# Editing a helical minibinder against a response regulator

The target is a two-component system response regulator from Acuticoccus, or possibly one domain of it: MRVLVVEDEPHIAEAVTFLLEREGHQVTVVASGADAGAAVGGCDLLVLDIMLPGRSGFDIARDVLALAQRPKICVLTAKGQKEDRERMLKMGVDAFVSKPFSNSELMETVRGLAAP

The starting binder is a 71-residue minibinder: HKLTAEEFVRRNRELLRQAREAIRAGRIDEGVRLFAEFLSLGREQIGDLDAWAQLVIDYSAEARELVRAAQ

The two are predicted to dock like this:
Amino acid sequence: MRVLVVEDEPHIAEAVTFLLEREGHQVTVVASGADAGAAVGGCDLLVLDIMLPGRSGFDIARDVLALAQRPKICVLTAKGQKEDRERMLKMGVDAFVSKPFSNSELMETVRGLAAP
Amino acid sequence: HKLTAEEFVRRNRELLRQAREAIRAGRIDEGVRLFAEFLSLGREQIGDLDAWAQLVIDYSAEARELVRAAQ
Repeated sequence: MRVLVVEDEPHIAEAVTFLLEREGHQVTVVASGADAGAAVGGCDLLVLDIMLPGRSGFDIARDVLALAQRPKICVLTAKGQKEDRERMLKMGVDAFVSKPFSNSELMETVRGLAAP
Repeated sequence: HKLTAEEFVRRNRELLRQAREAIRAGRIDEGVRLFAEFLSLGREQIGDLDAWAQLVIDYSAEARELVRAAQ
């Protein structure tokens, strides 16, 4: 898959990129929500950290879900953010992974979203 | 010569202690910088990239939780 990772923390972005590329995915990273909109049109999966500075992860997810041809969305969320999880489920986000997550938990989630 | 993630953490206990202490004391920017230093060193020194990726995920989550708790 072509995967867009929206993550402002460079070590997390590098770690997630490593795991995804090892599974054969093509990864693009943007560090800000402002850059995500331009990049999303070329991806099959959006991996979105909702803890971004500036534009909220909810606003990004909402805008992506409104696209006629939208990617699947996997949200990376912080532990204890159940209100955010419930809000995004109602919006139609495809999956959630709570930080900290194991390498295998992330990759199992991504594999489930890549299935036809 | 590359380290296991366990050896790396053991050799850098003092850096972790300083990072945690800074955040708990309200010195958020200092503690975040020290956690970032720890993760950068891990990237350079840990041989198993799977273990390094897991270390990044775990310790970044700890740093964010400590910052949240300090605010």

The binder lays helix 3 across a largely hydrophobic patch formed by the target's I12, A15, F18, L19, P100 and F101. Near the start of that helix, binder D50 pairs with target R22, and D50 and its neighbour Q54 both hydrogen bond to target N103. Further along, binder R64 reaches the target's acidic cluster of E7, D8 and D49, beside K99. Binder helix 2 runs along the flank, meeting target H11 and E14.

All structures here are computed, and each effect on binding is a prediction model's judgement of the interface, not a measurement. Every variant is made from the best design so far, the baseline, and compared with it.

## 1. A22L + S40D

This pair comes out ahead in the prediction and becomes the baseline. On helix 2, D40 keeps the hydrogen bond that serine makes to target H11, and a carboxylate may be the better partner for the imidazole. Position 22, on helix 1, has no lasting contact with the target as either residue. Leucine could still act through the binder's fold, so neither edit can take sole credit.

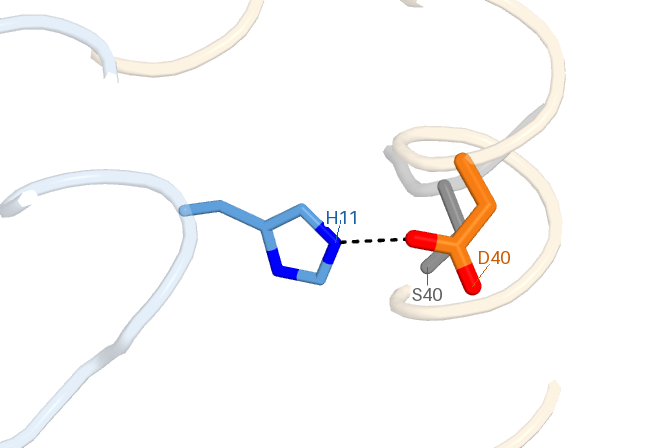
The S40D edit beside target H11, with the old side chain in gray, the new one in orange and target residues in blue. In every panel, a dashed line is a polar contact in that particular model; a bond that most other predictions lack is treated as absent in the text.

## 2. S60R

Arginine brings a predicted gain and is carried forward. Serine at this helix 3 position rests against target I12. Arginine keeps that contact and extends to target E9, lying against it and forming a salt bridge. The added reach and charge pairing plausibly outweigh a loss elsewhere, as binder W52 comes away from target F18.

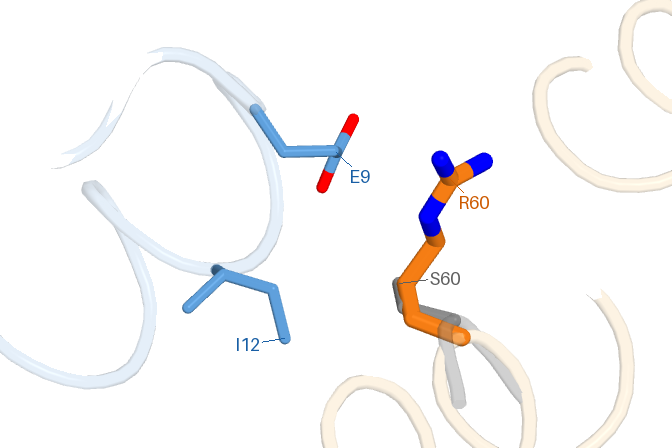
The S60R edit with target E9 and I12.

## 3. Q54H + V56S

By the model, this variant is far less likely to bind. In the baseline, Q54 hydrogen bonds to the backbone of target F101 and N103, while V56 sits against target H11, I12 and A15. The variant cannot be placed reliably, so its contacts are unknown. Histidine may miss glutamine's bonding geometry, and serine puts a small polar group where a hydrophobic one fits; either could be responsible.

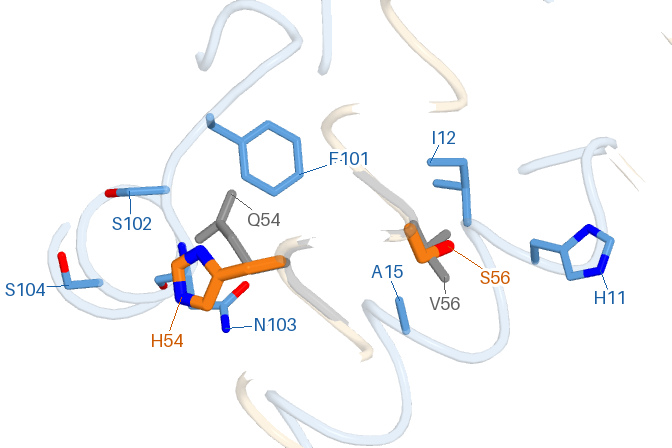
Q54H + V56S laid onto the baseline's pose, with target H11, I12, A15 and F101 through S104.

## 4. A36G + L39N

The result is a predicted loss. Binder A36 only grazes target H11, whereas G36 makes a backbone hydrogen bond to it. N39 stays against H11 as leucine does, and binder W52 regains target F18. These contacts do not explain the loss, though glycine's cost to a helix and the removal of leucine's hydrophobic surface are both candidates.

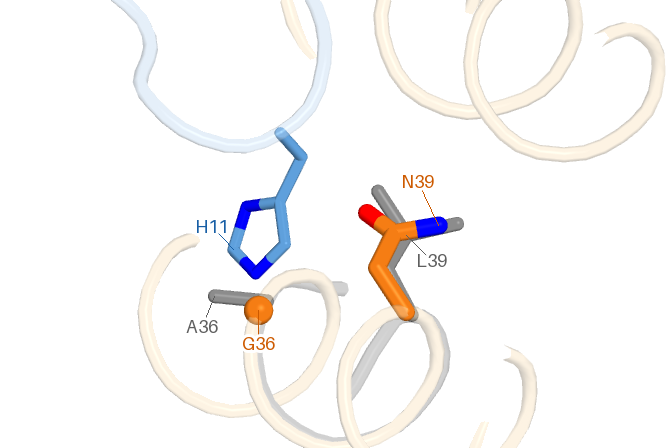
A36G + L39N around target H11.

## 5. V56I + R60P

These edits are predicted to impair binding severely. The baseline's V56 contacts the target's H11 to A15 stretch and its R60 pairs with target E9, but the variant has no dependable placement to compare. Proline is the natural suspect, since it removes the charge and interrupts backbone hydrogen bonding within helix 3. Isoleucine's extra bulk is not tested separately.

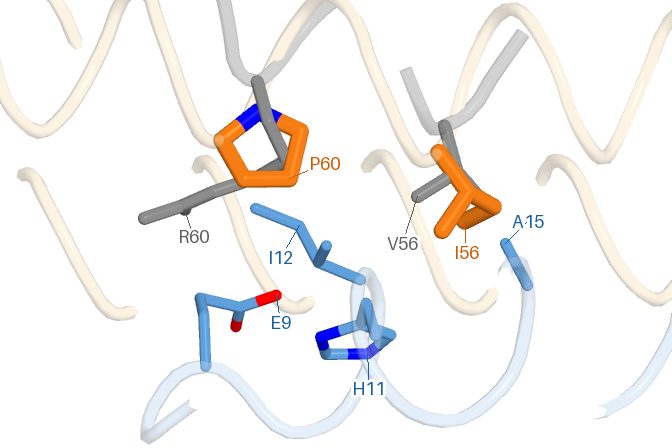
V56I + R60P with target E9, H11, I12 and A15.

## 6. D40N + W52H

The variant falls far behind in the prediction. In the baseline, D40 hydrogen bonds to target H11 and W52 covers target E14 and A15; with the edits, the model is unsure where the binder sits. Asparagine could in principle keep a hydrogen bond, though without the charge, while histidine offers much less nonpolar surface than tryptophan. Both changes may contribute.

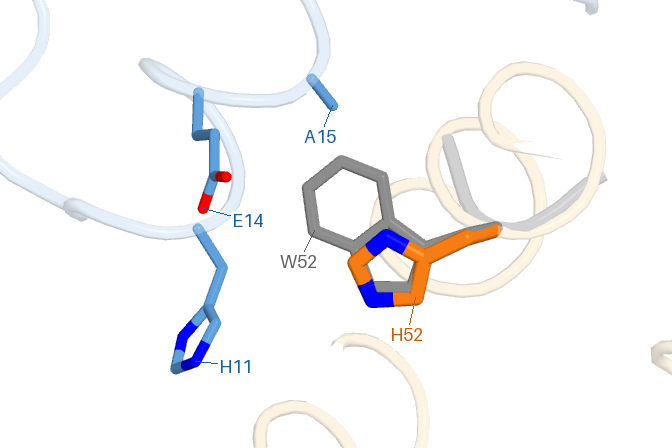
W52H laid onto the baseline's pose, near target H11, E14 and A15.

## 7. A36R + R43Y

A large predicted loss follows, and no trustworthy arrangement of the complex emerges. Tyrosine cannot replace the salt bridge from binder R43 to target E14. At position 36, a long cationic side chain replaces an alanine that just brushes target H11, and might crowd it. The two effects cannot be separated here.

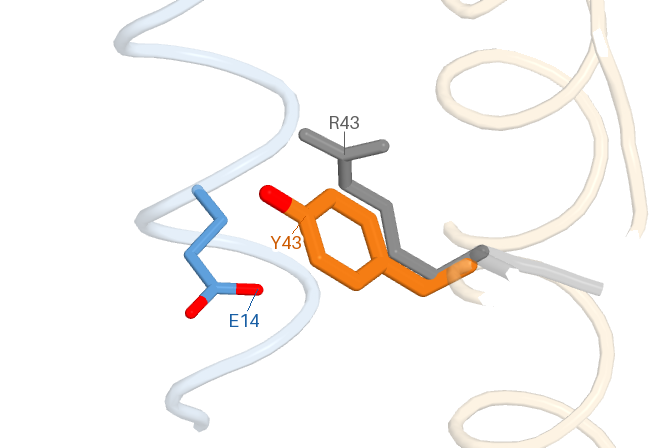
The R43Y edit opposite target E14.

## 8. R64E

Reversing this charge is predicted to stabilize the complex, and E64 joins the baseline. Although R64 reaches the acidic cluster in the starting design, by this stage it only leans on target M51. Glutamate instead forms a salt bridge with target K99, which seems to outweigh its closeness to target D49.

Other contacts shift too. Binder A61 settles against target K99 and binder W52 recovers target F18, while binder R60 loses its salt bridge to target E9.

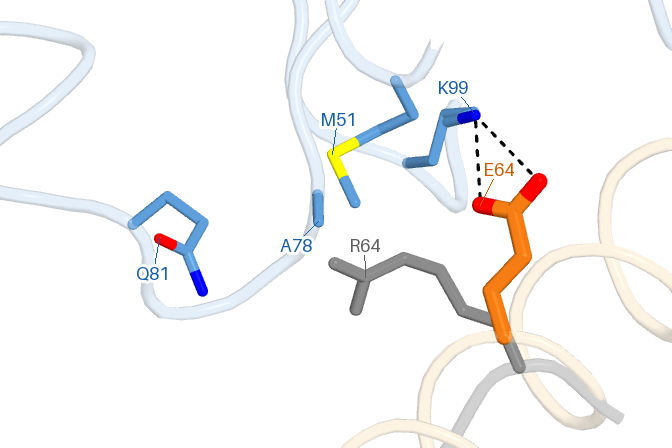
The R64E edit among target M51, A78, Q81 and K99.

## 9. D50F + Q54L

This pair is predicted to destabilize the complex badly. Baseline D50 makes a salt bridge to target R22 and a backbone hydrogen bond to target N103, and Q54 bonds to the target's main chain. The model finds no convincing fit for the variant. Neither new side chain can form polar bonds, which suggests that added hydrophobic surface is a poor substitute at this edge of the site.

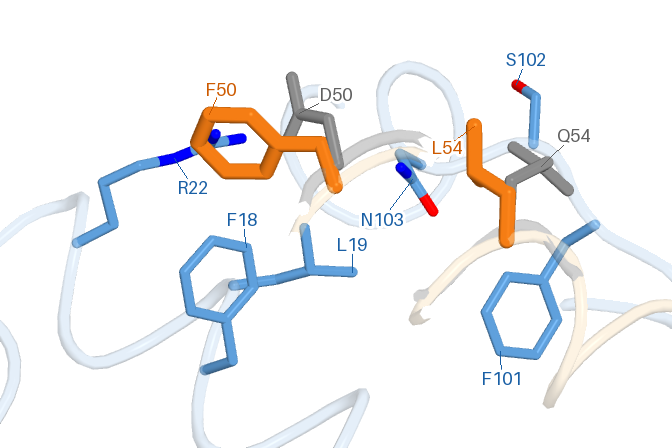
D50F + Q54L laid onto the baseline's pose, with target F18, L19, R22 and F101 through N103.

## 10. R60G + R68L

The prediction is essentially unchanged, so the baseline stays. R60 lies against target E9 and I12, whereas glycine scarcely reaches I12. Near the end of helix 3, R68 gives up a hydrogen bond to the backbone of target K79, and leucine contacts target M51 instead. Binder E64 also comes near the like charges of target E7 and D8. Gains and losses may cancel, or neither arginine may matter much in this setting.

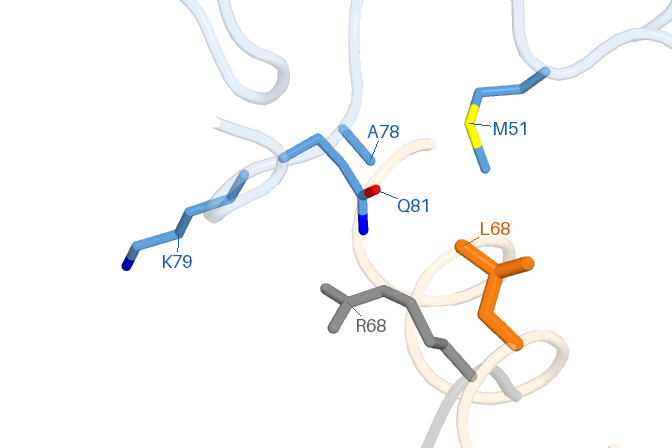
The R68L edit with target M51, A78, K79 and Q81.

## 11. A36H

This single edit comes out behind in the prediction. Histidine makes fuller contact with target H11 than alanine's glancing touch, so the contacts alone do not account for the result. The larger polar ring may carry a cost in fit or desolvation in this baseline.

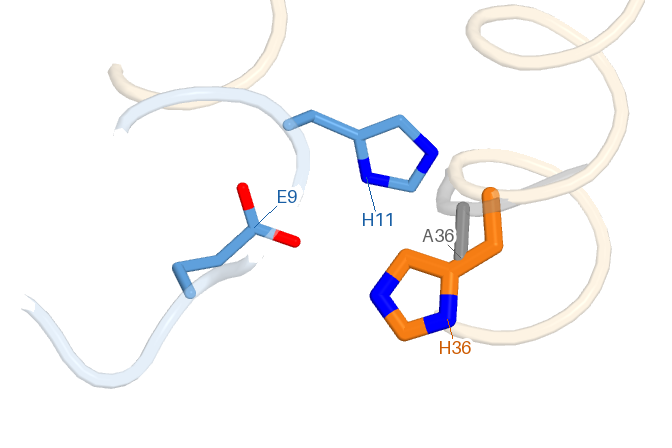
The A36H edit near target E9 and H11.

## 12. L39H + Q54F

Binding becomes much less likely, by the model, which leaves the binder's position uncertain. L39 normally offers target H11 a nonpolar surface, and histidine makes that surface more polar. Phenylalanine has no amide to reproduce Q54's bonds to the backbone of target F101 and N103. A need for those bonds would fit the result, although L39H may share the blame.

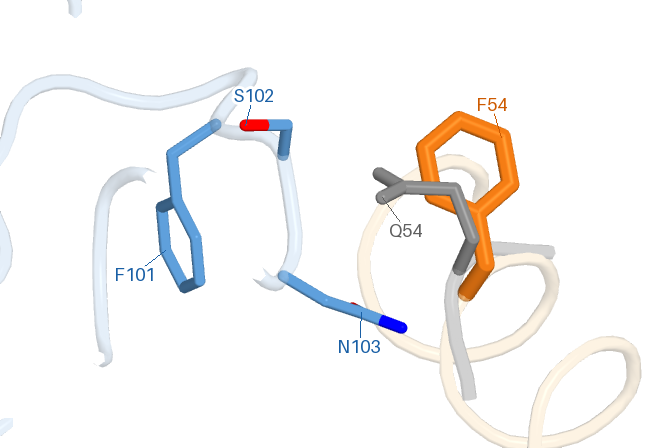
The Q54F edit with target F101, S102 and N103.

## 13. W52Y + Q54D

Here the predicted loss is large. W52 spans target E14, A15 and F18 in the baseline, and tyrosine has a smaller ring to cover them. Aspartate is shorter than Q54 and lacks its side-chain hydrogen bond donor, so polarity alone may not satisfy the target backbone. With no reliable structure for the variant, both explanations remain inferences.

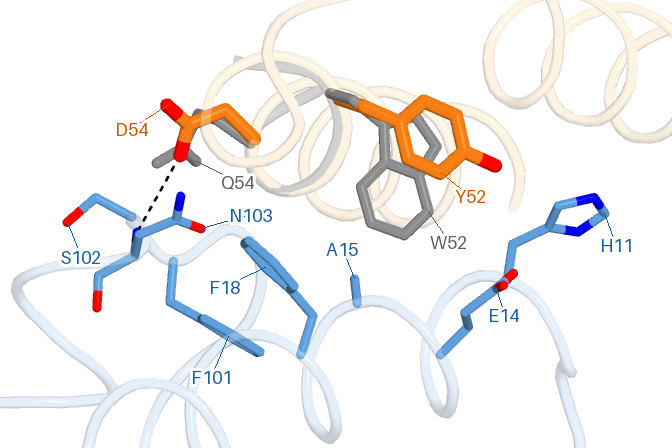
W52Y + Q54D laid onto the baseline's pose, with target H11, E14, A15, F18 and F101 through N103.

## 14. L15I + A36Q

Together these edits are predicted to impair binding. Binder position 15, on helix 1, makes no consistent target contact before or after. Q36 rests more fully against target H11 than alanine does, but binder W52 loses target F18. That loss could matter, as could a change in the binder's own packing around the branched isoleucine.

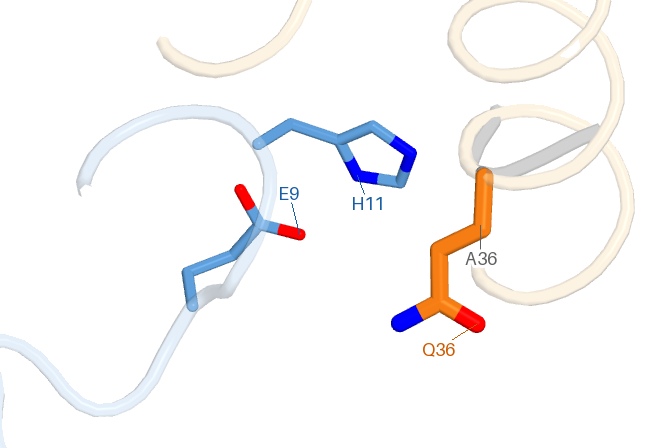
The A36Q edit beside target E9 and H11.

## 15. L49A + D50P

This variant trails the baseline by a wide margin in the prediction. A49 still touches target F18, with less side chain than leucine offers. P50 also meets F18 and keeps the backbone hydrogen bond to target N103, but the salt bridge to target R22 is gone, and binder W52 leaves F18.

Binder R60 regains its bridge to target E9, and binder E64 moves clear of target D49. Those changes apparently cannot make up for the missing R22 pairing and the altered cover over F18.

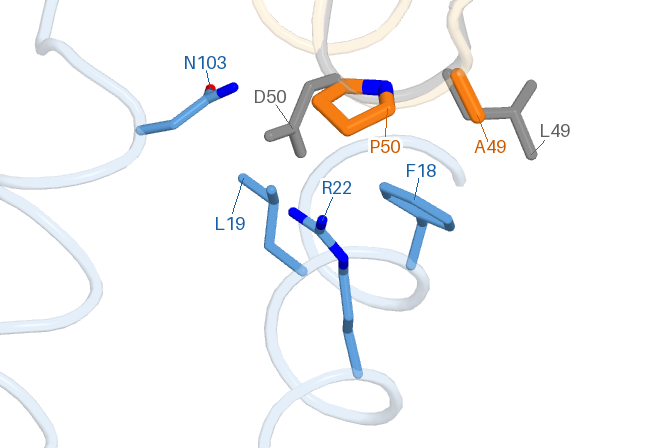
L49A + D50P with target F18, L19, R22 and N103.

## 16. A36H + R60S

The combination is predicted to improve binding, and both edits enter the baseline. H36 lies against target H11, which alanine only skims. Position 60 returns to serine, keeping target I12 and releasing target E9.

Since A36H alone is a predicted loss in variant 11, serine is favored over arginine when H36 is present. Both positions lie near target E9, so perhaps two bulky residues compete for room, and R60 has no salt bridge left to lose in the preceding baseline. Without R60S alone, we cannot tell whether histidine adds anything.

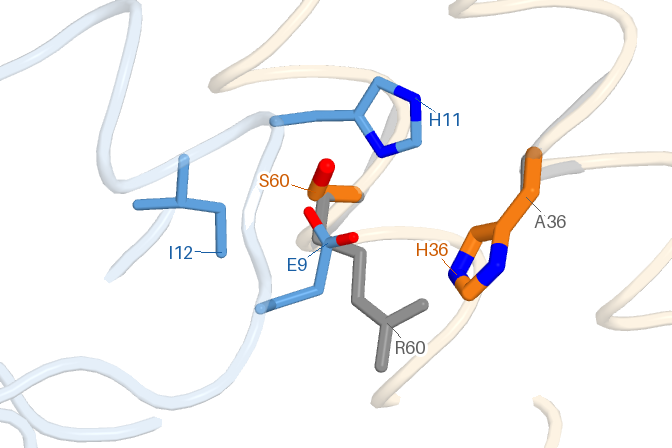
A36H + R60S with target E9, H11 and I12.

## 17. L39V

Valine makes the binder less likely to bind, by the model, and is not kept. Both side chains contact target H11, but valine is shorter and less suited to a helix, which may weaken its support of that residue. Binder E64 also approaches target E7, a possible source of repulsion.

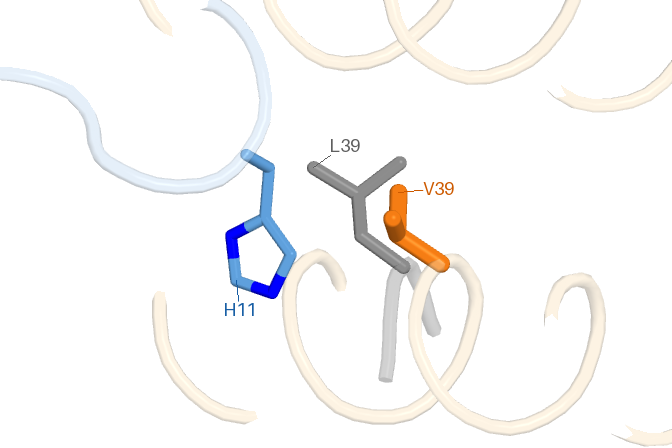
The L39V edit against target H11.

## The final design and what the target wants

The best design is variant 16: HKLTAEEFVRRNRELLRQARELIRAGRIDEGVRLFHEFLDLGREQIGDLDAWAQLVIDYSAEAEELVRAAQ

It carries A22L + A36H + S40D + R64E and comes out far ahead of the start in the prediction, with a confidently modelled interface.

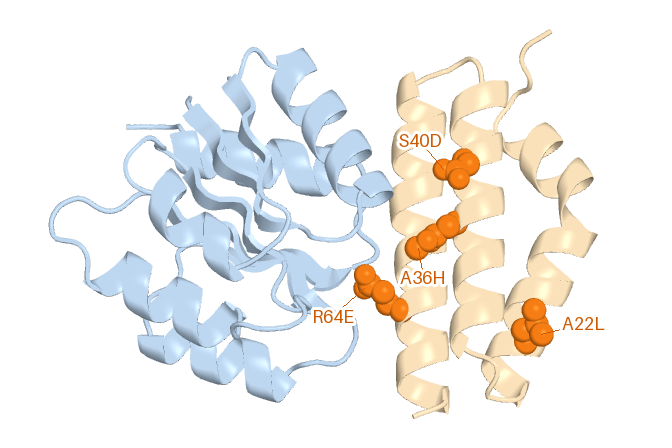
The whole final complex, with the target in pale blue, the binder in pale orange and side chains that differ from the start as orange spheres.

The predictions favor an unbroken helix 3 with a hydrophobic face. Binder L49 and W52 cover target F18, binder A53 and V56 meet target A15, and binder I57 and A61 lie against target P100. The roles of A53, I57 and A61 rest on structure alone, since no variant changes them.

Around that face, they favor matched polar groups: the amide of binder Q54 for the backbone of target F101 and N103, an acid at binder 50 for target R22, and a base at binder 43 for target E14. Those preferences come from paired edits. The advantage of glutamate over arginine at binder 64, facing target K99, is shown by a single edit.

Beside target H11, the favored binder arrangement has D40 as a hydrogen bond partner and leucine rather than valine at 39. Binder positions 36 and 60 are best chosen together, since histidine at 36 fares better with serine than with arginine at 60.

The changes to avoid, by these predictions, are proline in helix 3, smaller or more polar residues on its hydrophobic face, and replacements of R43, D50 or Q54 that give up their polar bonds.